# Designing a nanobody against redox-active disulfide protein 1

The target is redox-active disulfide protein 1 from the Methanomada group. The site consists mostly of loops, with parts of helices and a strand.

Target sequence: MVKVEVFTSPMCPHCPAAKRVVEEVAKEMPIEVEYIDVTQNPQKAMEYGIMAVPTIVIDGEIEFIGAPTKEALIEAIKKRL

Starting nanobody: EVQLVESGGGLVQPGGSLTLSCAASGFTIRNYSLAWYRQAPGKKRELVAGVFIDGLELYMDSVKGRFTISRDNAKNSVYLQMNSLRAEDTAVYYCAAYDARRPRLEPDYWGQGTLVTVSS

Predicted complex (target, then binder):
Amino acid sequence: MVKVEVFTSPMCPHCPAAKRVVEEVAKEMPIEVEYIDVTQNPQKAMEYGIMAVPTIVIDGEIEFIGAPTKEALIEAIKKRL
Amino acid sequence: EVQLVESGGGLVQPGGSLTLSCAASGFTIRNYSLAWYRQAPGKKRELVAGVFIDGLELYMDSVKGRFTISRDNAKNSVYLQMNSLRAEDTAVYYCAAYDARRPRLEPDYWGQGTLVTVSS
Repeated sequence: MVKVEVFTSPMCPHCPAAKRVVEEVAKEMPIEVEYIDVTQNPQKAMEYGIMAVPTIVIDGEIEFIGAPTKEALIEAIKKRL
Repeated sequence: EVQLVESGGGLVQPGGSLTLSCAASGFTIRNYSLAWYRQAPGKKRELVAGVFIDGLELYMDSVKGRFTISRDNAKNSVYLQMNSLRAEDTAVYYCAAYDARRPRLEPDYWGQGTLVTVSS
């Protein structure tokens, strides 16, 4: 199952848009979604070298910085299927 | 002209301390996340420490407890206090800035680097 990790923070103006896109895609595709608040899990952000939010990691690879379009996210997930 | 200028590098013995400074000009760091990277010869550049605009600090495991990142928005500067230095900390250290309002894969700005050598 494709794993989608969404890195966020409380002061992230674009994070709500990223969450909406990911949730819309999750209704249509079999993905496992994890939301990672960098203030609560800073070590995971360091593992990927993440200094920007939102950041979307798909199966361990950084794919998007910022909120993607629905179409772009679907396309990236399909590459792992 | 936008610049990040690092200073404070040098030769130090194991167990010693250094303070790196990075002064920004041409922009205000207030809305930027700031980071220190390092690159040792023959190795890839790695994130050492970072500080977000809300004050969250991140550290790589091998420097945690020894290094402290700090920002001073009034002086438009970011610092890296390095204590208990080891030979493996030898590298060129780079300051980097990310615009938190326009998140991007790479930093918007890089400094030119300052060399830290830890040797007997």

All structures and binding outcomes here are computed predictions, not laboratory measurements. Residues are numbered sequentially along each chain, without an antibody numbering scheme. Each step makes one swap in the binder and compares it with the reference, the best design so far.

## p.Leu56Val

Binder Leu56, in CDR2, rests against target Val38 and Thr39. What does a shorter valine do here?

It is predicted to strengthen binding greatly, and this design becomes the reference. Val56 keeps those contacts and adds target Pro42. Nearby, binder Asp54 gains hydrogen bonds to target Ser9 and the Met11 backbone, and touches Thr39. The compact side chain probably lets the loop settle closer.

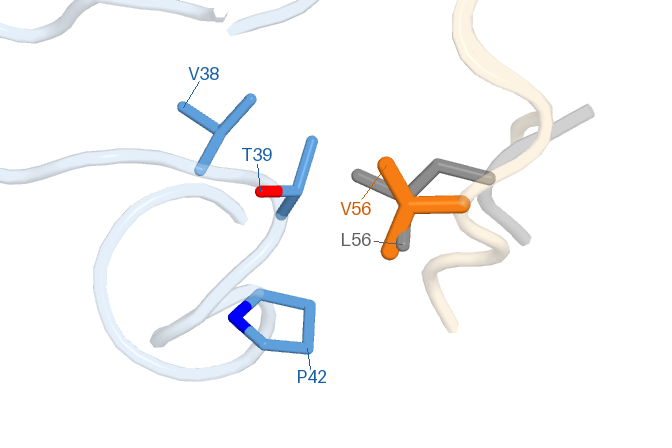
The p.Leu56Val swap beside target Val38, Thr39 and Pro42, with the old side chain gray, the new one orange and target residues blue. In every panel, a dashed line is a polar contact in that particular model; some don't hold up in repeat predictions, and the text doesn't count them.

## p.Phe52Met

Binder Phe52, in CDR2, contacts target Val38 and Met51. How does flexible methionine compare with the ring?

Predicted binding is weaker, so Phe52 stays. Met52 touches target Met51, Ala52 and Val53 but leaves Val38. Although binder Ser33 gains a hydrogen bond to the target Met51 backbone, binder Asp54 loses target Met11 and binder Leu47 loses target Met51. The rigid ring may help position its neighbors.

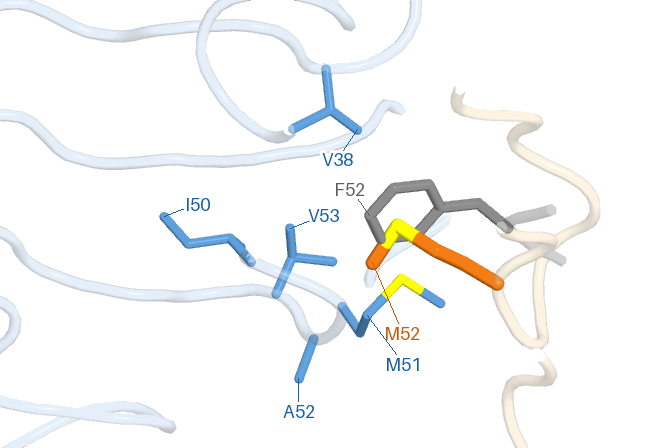
The p.Phe52Met swap near target Val38, Met51, Ala52 and Val53.

## p.Leu58Thr

Binder Leu58, in CDR2, lies against Pro42 and Met46 of a target helix. What follows from a smaller, polar threonine?

The swap is predicted to be harmless, but the reference keeps leucine. Thr58 retains those contacts and hydrogen-bonds to the target Pro42 backbone, while binder Val56 loses target Val38. These changes may cancel.

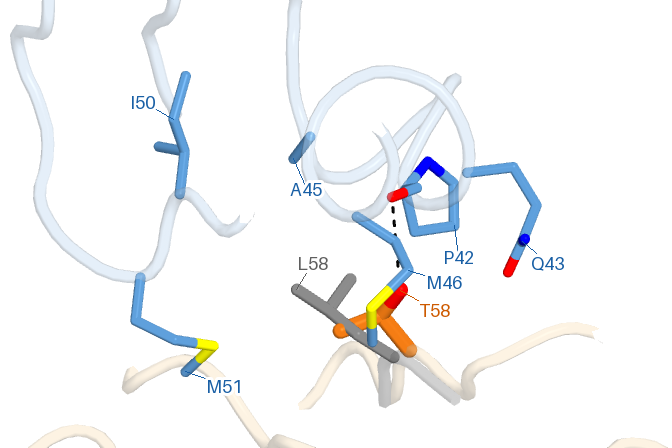
The p.Leu58Thr swap near target Pro42, Ala45 and Met46.

## p.Asp54Glu

Binder Asp54, in CDR2, hydrogen-bonds to target Ser9 and the Met11 backbone, and touches Met11 and Thr39. What happens when the acid grows by one carbon?

The result is a large predicted gain, and Glu54 joins the reference. It preserves those interactions and adds target Pro10, though binder Val56 loses target Val38. The extra reach may give the carboxylate better hydrogen-bond geometry.

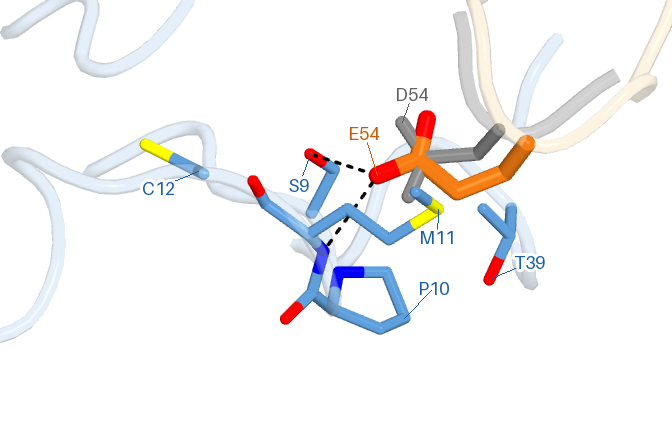
The p.Asp54Glu swap near target Ser9, Pro10, Met11 and Thr39.

## p.Leu105Glu

Binder Leu105, in CDR3, touches Ile65 on a target strand. Does a negative charge here matter?

Predicted binding is about the same, and Leu105 stays. Glu105 still touches target Ile65, and binder Pro103 adds target Gly66. This position may be exposed enough for the charge to remain in water.

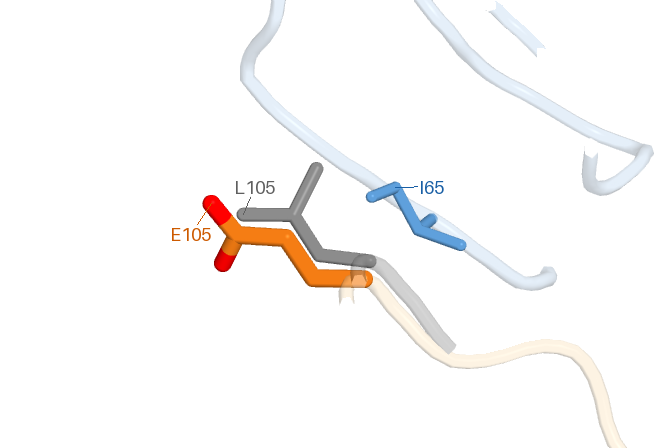
The p.Leu105Glu swap beside target Ile65.

## p.Leu58Lys

In the current reference, binder Leu58 contacts target Met46 and Met51. How does a long, positive lysine fare?

It is predicted to bind far worse and is dropped. Lys58 keeps those contacts, adds target Pro42 and hydrogen-bonds to the target Ile50 backbone. The cost of burying a charge among nonpolar side chains probably outweighs these additions.

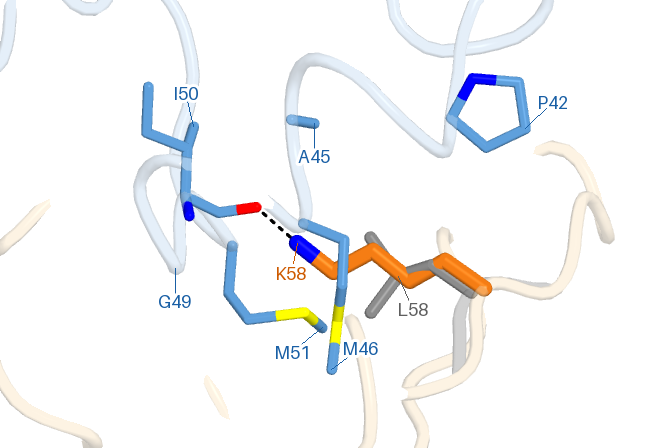
The p.Leu58Lys swap near target Pro42, Met46, Ile50 and Met51.

## p.Ser33Asn

Binder Ser33, in CDR1, only grazes target Met51. What changes with asparagine?

Predicted binding is stronger, and Asn33 enters the reference. It hydrogen-bonds to the target Met51 backbone, probably because an amide reaches farther than serine's hydroxyl. Binder Phe52 also gains target Val53, while binder Leu58 trades target Met51 for Ala45.

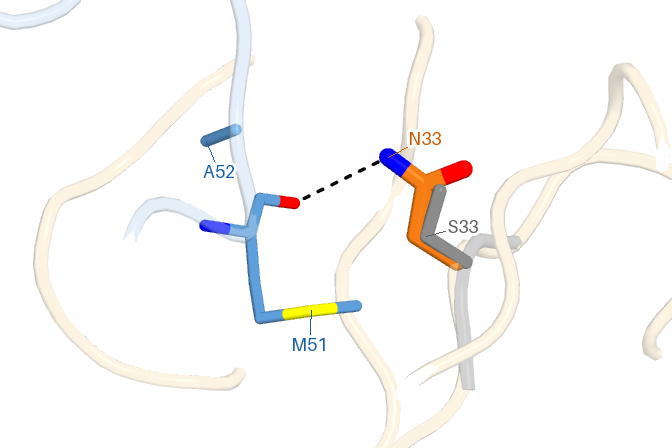
The p.Ser33Asn swap beside target Met51 and Ala52.

## p.Glu54Asp

Binder Glu54 touches target Pro10, Met11 and Thr39, with hydrogen bonds to Ser9 and the Met11 backbone. With Asn33 now in the binder, what does returning to aspartate do?

It is predicted to weaken binding, so Glu54 remains. Asp54 keeps the hydrogen bonds but misses target Pro10, again suggesting that length matters even when the charge is the same.

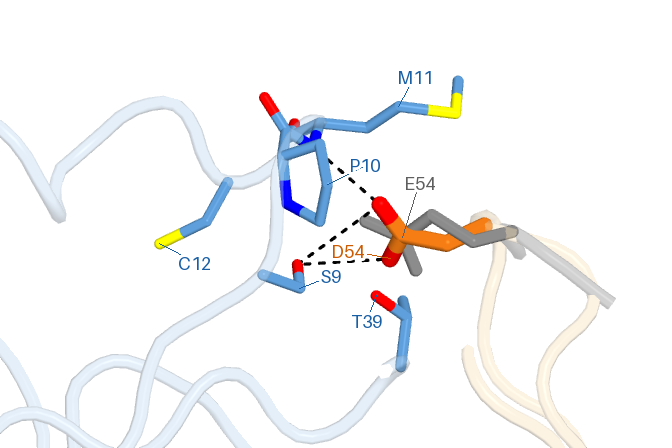
The p.Glu54Asp swap near target Ser9, Pro10, Met11 and Thr39.

## p.Gly50Val

Binder Gly50, in CDR2, has little contact with target Met51. What comes of adding a valine side chain?

A large predicted loss follows, and glycine stays. Val50 presses against target Met51. Despite some new contacts elsewhere, binder Ala35, Leu47 and Phe52 lose target Met51, Gly49 and Val38, respectively. Glycine probably leaves room that the target methionine needs.

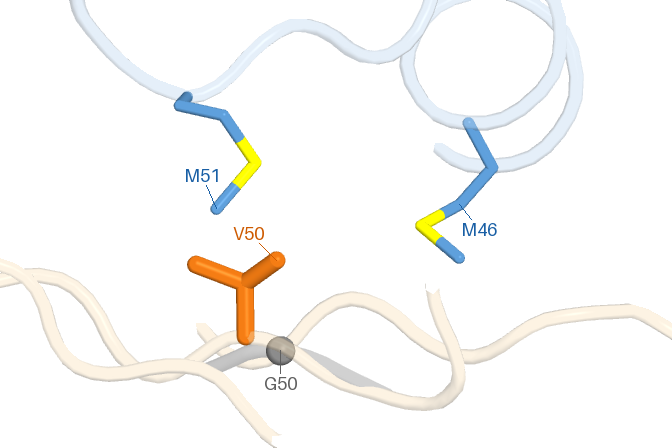
The p.Gly50Val swap beside target Met46 and Met51.

## p.Ala35Gly

Binder Ala35, in CDR1, touches target Met51. How much does its methyl group matter?

Removing it leaves predicted binding essentially unchanged, and the reference keeps alanine. Gly35 hardly reaches target Met51, and binder Leu58 loses target Ala45, so these contacts appear to contribute little.

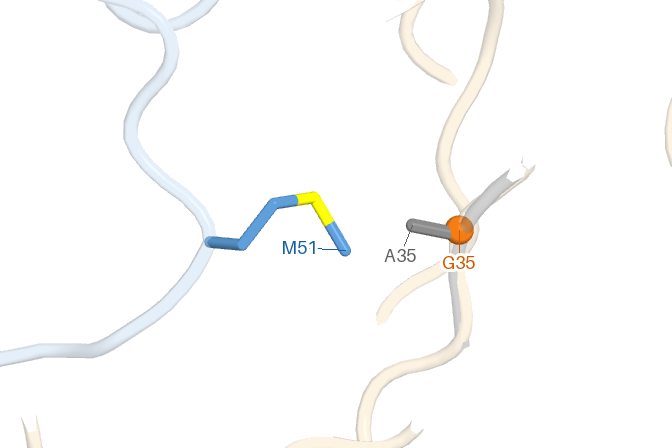
The p.Ala35Gly swap beside target Met51.

## p.Val56Ser

Binder Val56 now sits against target Val38, Thr39 and Pro42. What is the effect of a small, polar serine?

The swap is predicted to be harmful and is not kept. Ser56 hydrogen-bonds to the target Val38 backbone and touches Thr39, but gives up the packing against Val38 and Pro42. The new bond apparently cannot replace that nonpolar contact.

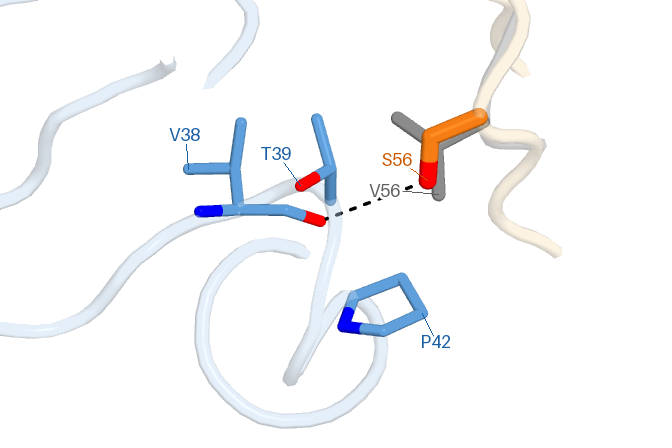
The p.Val56Ser swap near target Val38, Thr39 and Pro42.

## p.Gly50Thr

Binder Gly50 just brushes target Met51. How does threonine, shaped like valine but more polar, behave here?

Predicted binding is much weaker, so the reference stands. Thr50 contacts target Met51, while binder Leu47 loses target Gly49 and binder Val56 loses target Pro42. Since valine and threonine fare alike, bulk is the likely problem.

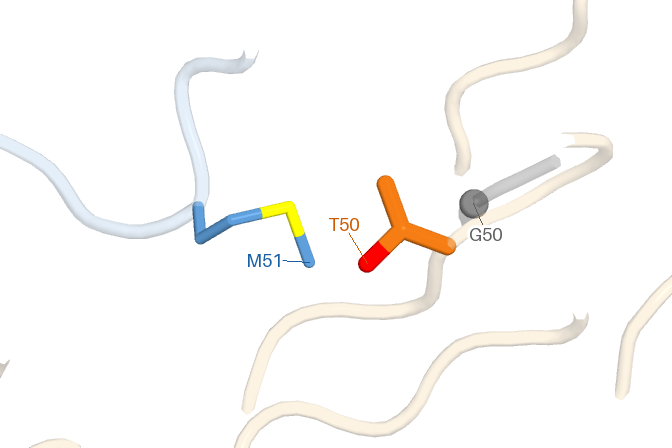
The p.Gly50Thr swap beside target Met51.

## p.Leu58Asp

Binder Leu58 lies along target Pro42, Ala45 and Met46. What does a short acid do against this helix?

The design is predicted to bind worse and is set aside. Asp58 keeps target Pro42 and Met46 but loses Ala45, and binder Phe52 loses target Val53. With neutral threonine tolerated, this patch seems to disfavor charge of either sign.

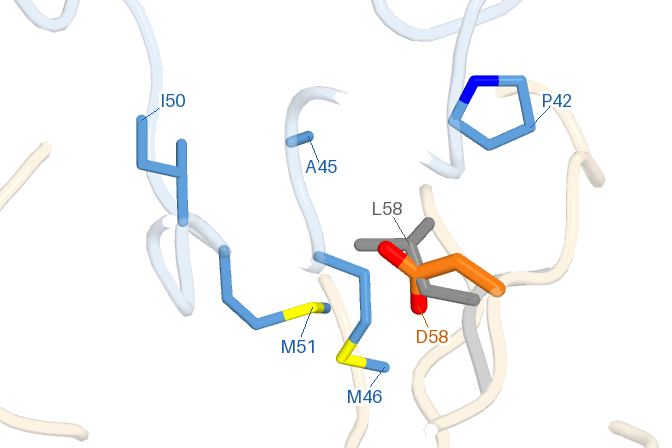
The p.Leu58Asp swap near target Pro42, Ala45 and Met46.

## p.Leu58Lys with Asn33 present

With Asn33 in the binder, its Leu58 meets target Pro42, Ala45 and Met46. How does lysine fare in this setting?

It is again predicted to weaken binding greatly, and leucine stays. Lys58 keeps those contacts, adds target Met51 and hydrogen-bonds to the target Ile50 backbone. As before, these additions probably cannot repay the cost of stripping water from a charge.

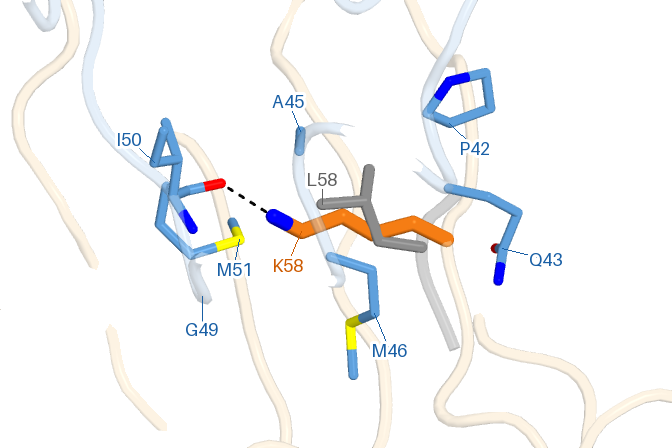
The p.Leu58Lys swap near target Pro42, Ala45, Met46, Ile50 and Met51.

## p.Phe52Val

Binder Phe52 spans target Val38, Met51 and Val53. What happens with a smaller hydrophobic residue?

Valine brings a predicted loss and is discarded. Val52 gives up those contacts and only skims target Thr39. Together with the methionine result, this suggests that the ring's size and shape matter beyond its hydrophobicity.

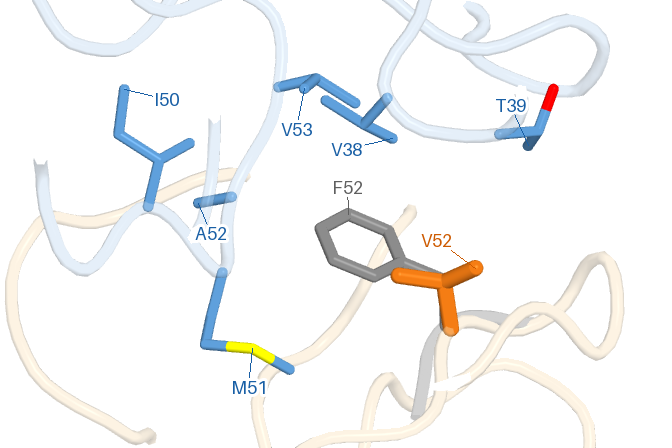
The p.Phe52Val swap near target Val38, Thr39, Met51 and Val53.

## p.Glu54Arg

Binder Glu54 hydrogen-bonds to target Ser9 and the Met11 backbone while touching Pro10, Met11 and Thr39. What does a larger, oppositely charged arginine do?

It is predicted to be very harmful, so glutamate stays. Arg54 retains only packing against target Met11, and binder Ile53 loses its contact with that residue. Arginine donates hydrogen bonds where this loop appears to need an acceptor, and its bulk may also interfere.

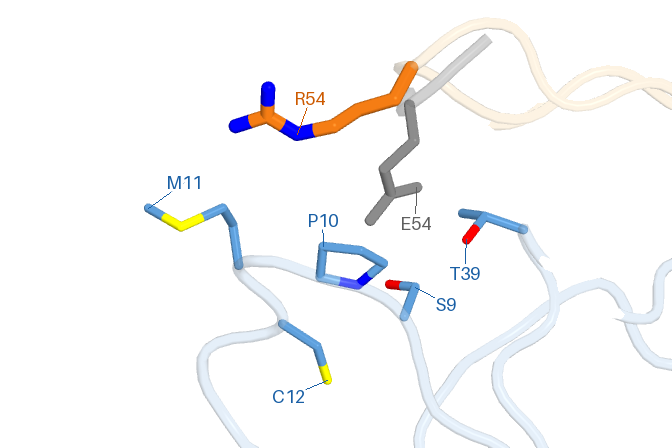
The p.Glu54Arg swap near target Ser9, Pro10, Met11 and Thr39.

## p.Val56His

Binder Val56 contacts target Val38, Thr39 and Pro42. How does a histidine ring compare?

Predicted binding is far weaker, and valine is retained. His56 touches only target Thr39, while binder Phe52 and Leu58 lose target Val53 and Ala45, respectively. Like leucine, histidine is probably too large to let the loop sit close.

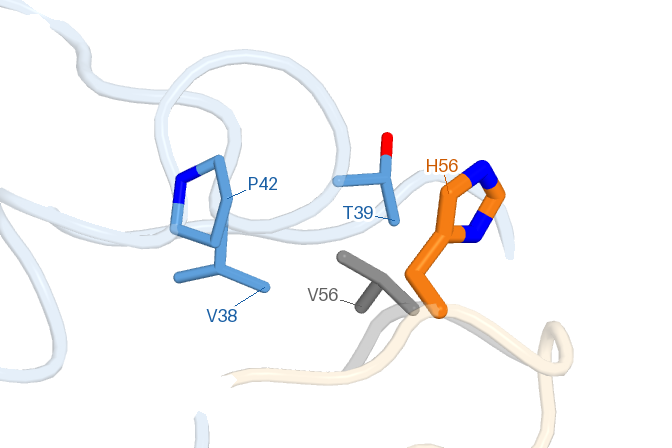
The p.Val56His swap near target Val38, Thr39 and Pro42.

## p.Glu57Thr

Binder Glu57, in CDR2, makes marginal contact with target Pro42. What results from an uncharged threonine?

The swap is predicted to be neutral, and the reference stays as it is. Thr57 likewise scarcely meets target Pro42. Binder Phe52 and Leu58 lose target Val53 and Ala45 here too, so those losses alone are unlikely to explain earlier outcomes.

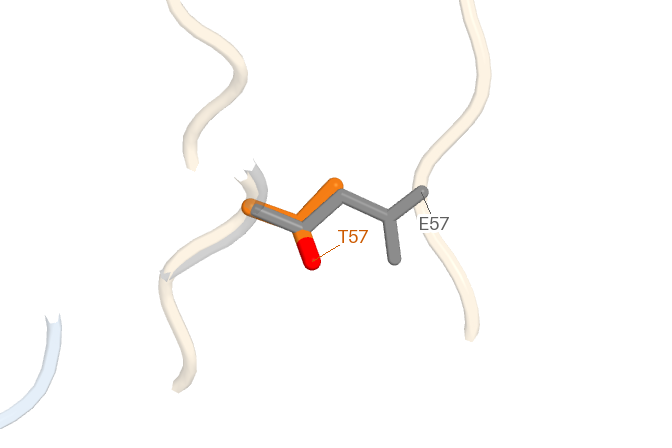
The p.Glu57Thr swap, with no target residue close enough to be drawn.

## The design with p.Ser33Asn + p.Asp54Glu + p.Leu56Val

The best design carries p.Ser33Asn + p.Asp54Glu + p.Leu56Val. It is predicted to bind far better than the starting nanobody, and its interface is modelled with confidence.

Final sequence: EVQLVESGGGLVQPGGSLTLSCAASGFTIRNYNLAWYRQAPGKKRELVAGVFIEGVELYMDSVKGRFTISRDNAKNSVYLQMNSLRAEDTAVYYCAAYDARRPRLEPDYWGQGTLVTVSS

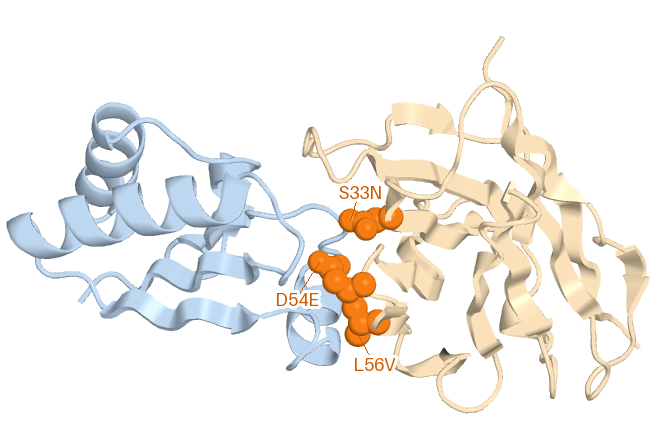
The final complex, with the target pale blue, the binder pale orange and the side chains changed by p.Ser33Asn + p.Asp54Glu + p.Leu56Val as orange spheres.

## What this target wants from a binder

The predictions favor an interface built on CDR2. Binder position 54 does best with glutamate, which accepts hydrogen bonds from target Ser9 and the Met11 backbone while reaching Pro10. Position 56 suits a compact, nonpolar valine against target Val38, Thr39 and Pro42. Position 58 prefers an uncharged residue, leucine or threonine, along the target helix.

Around target Met51, the favored binder has phenylalanine at 52 to cover the side chain, asparagine at 33 to bond with the backbone, and glycine at 50, apparently to leave room. Binder positions 35, 57 and 105 tolerate the swaps tried. Binder Leu47, Ile53, Tyr98, Arg101 and Pro103 also contact the target, but their preferences are untested.

The predictions argue against added bulk at binder position 50, loss of the ring at 52, a shorter acid or arginine at 54, large or polar residues at 56, and charge at 58. They also disfavor gaining a hydrogen bond at the apparent price of a buried charge or lost nonpolar packing.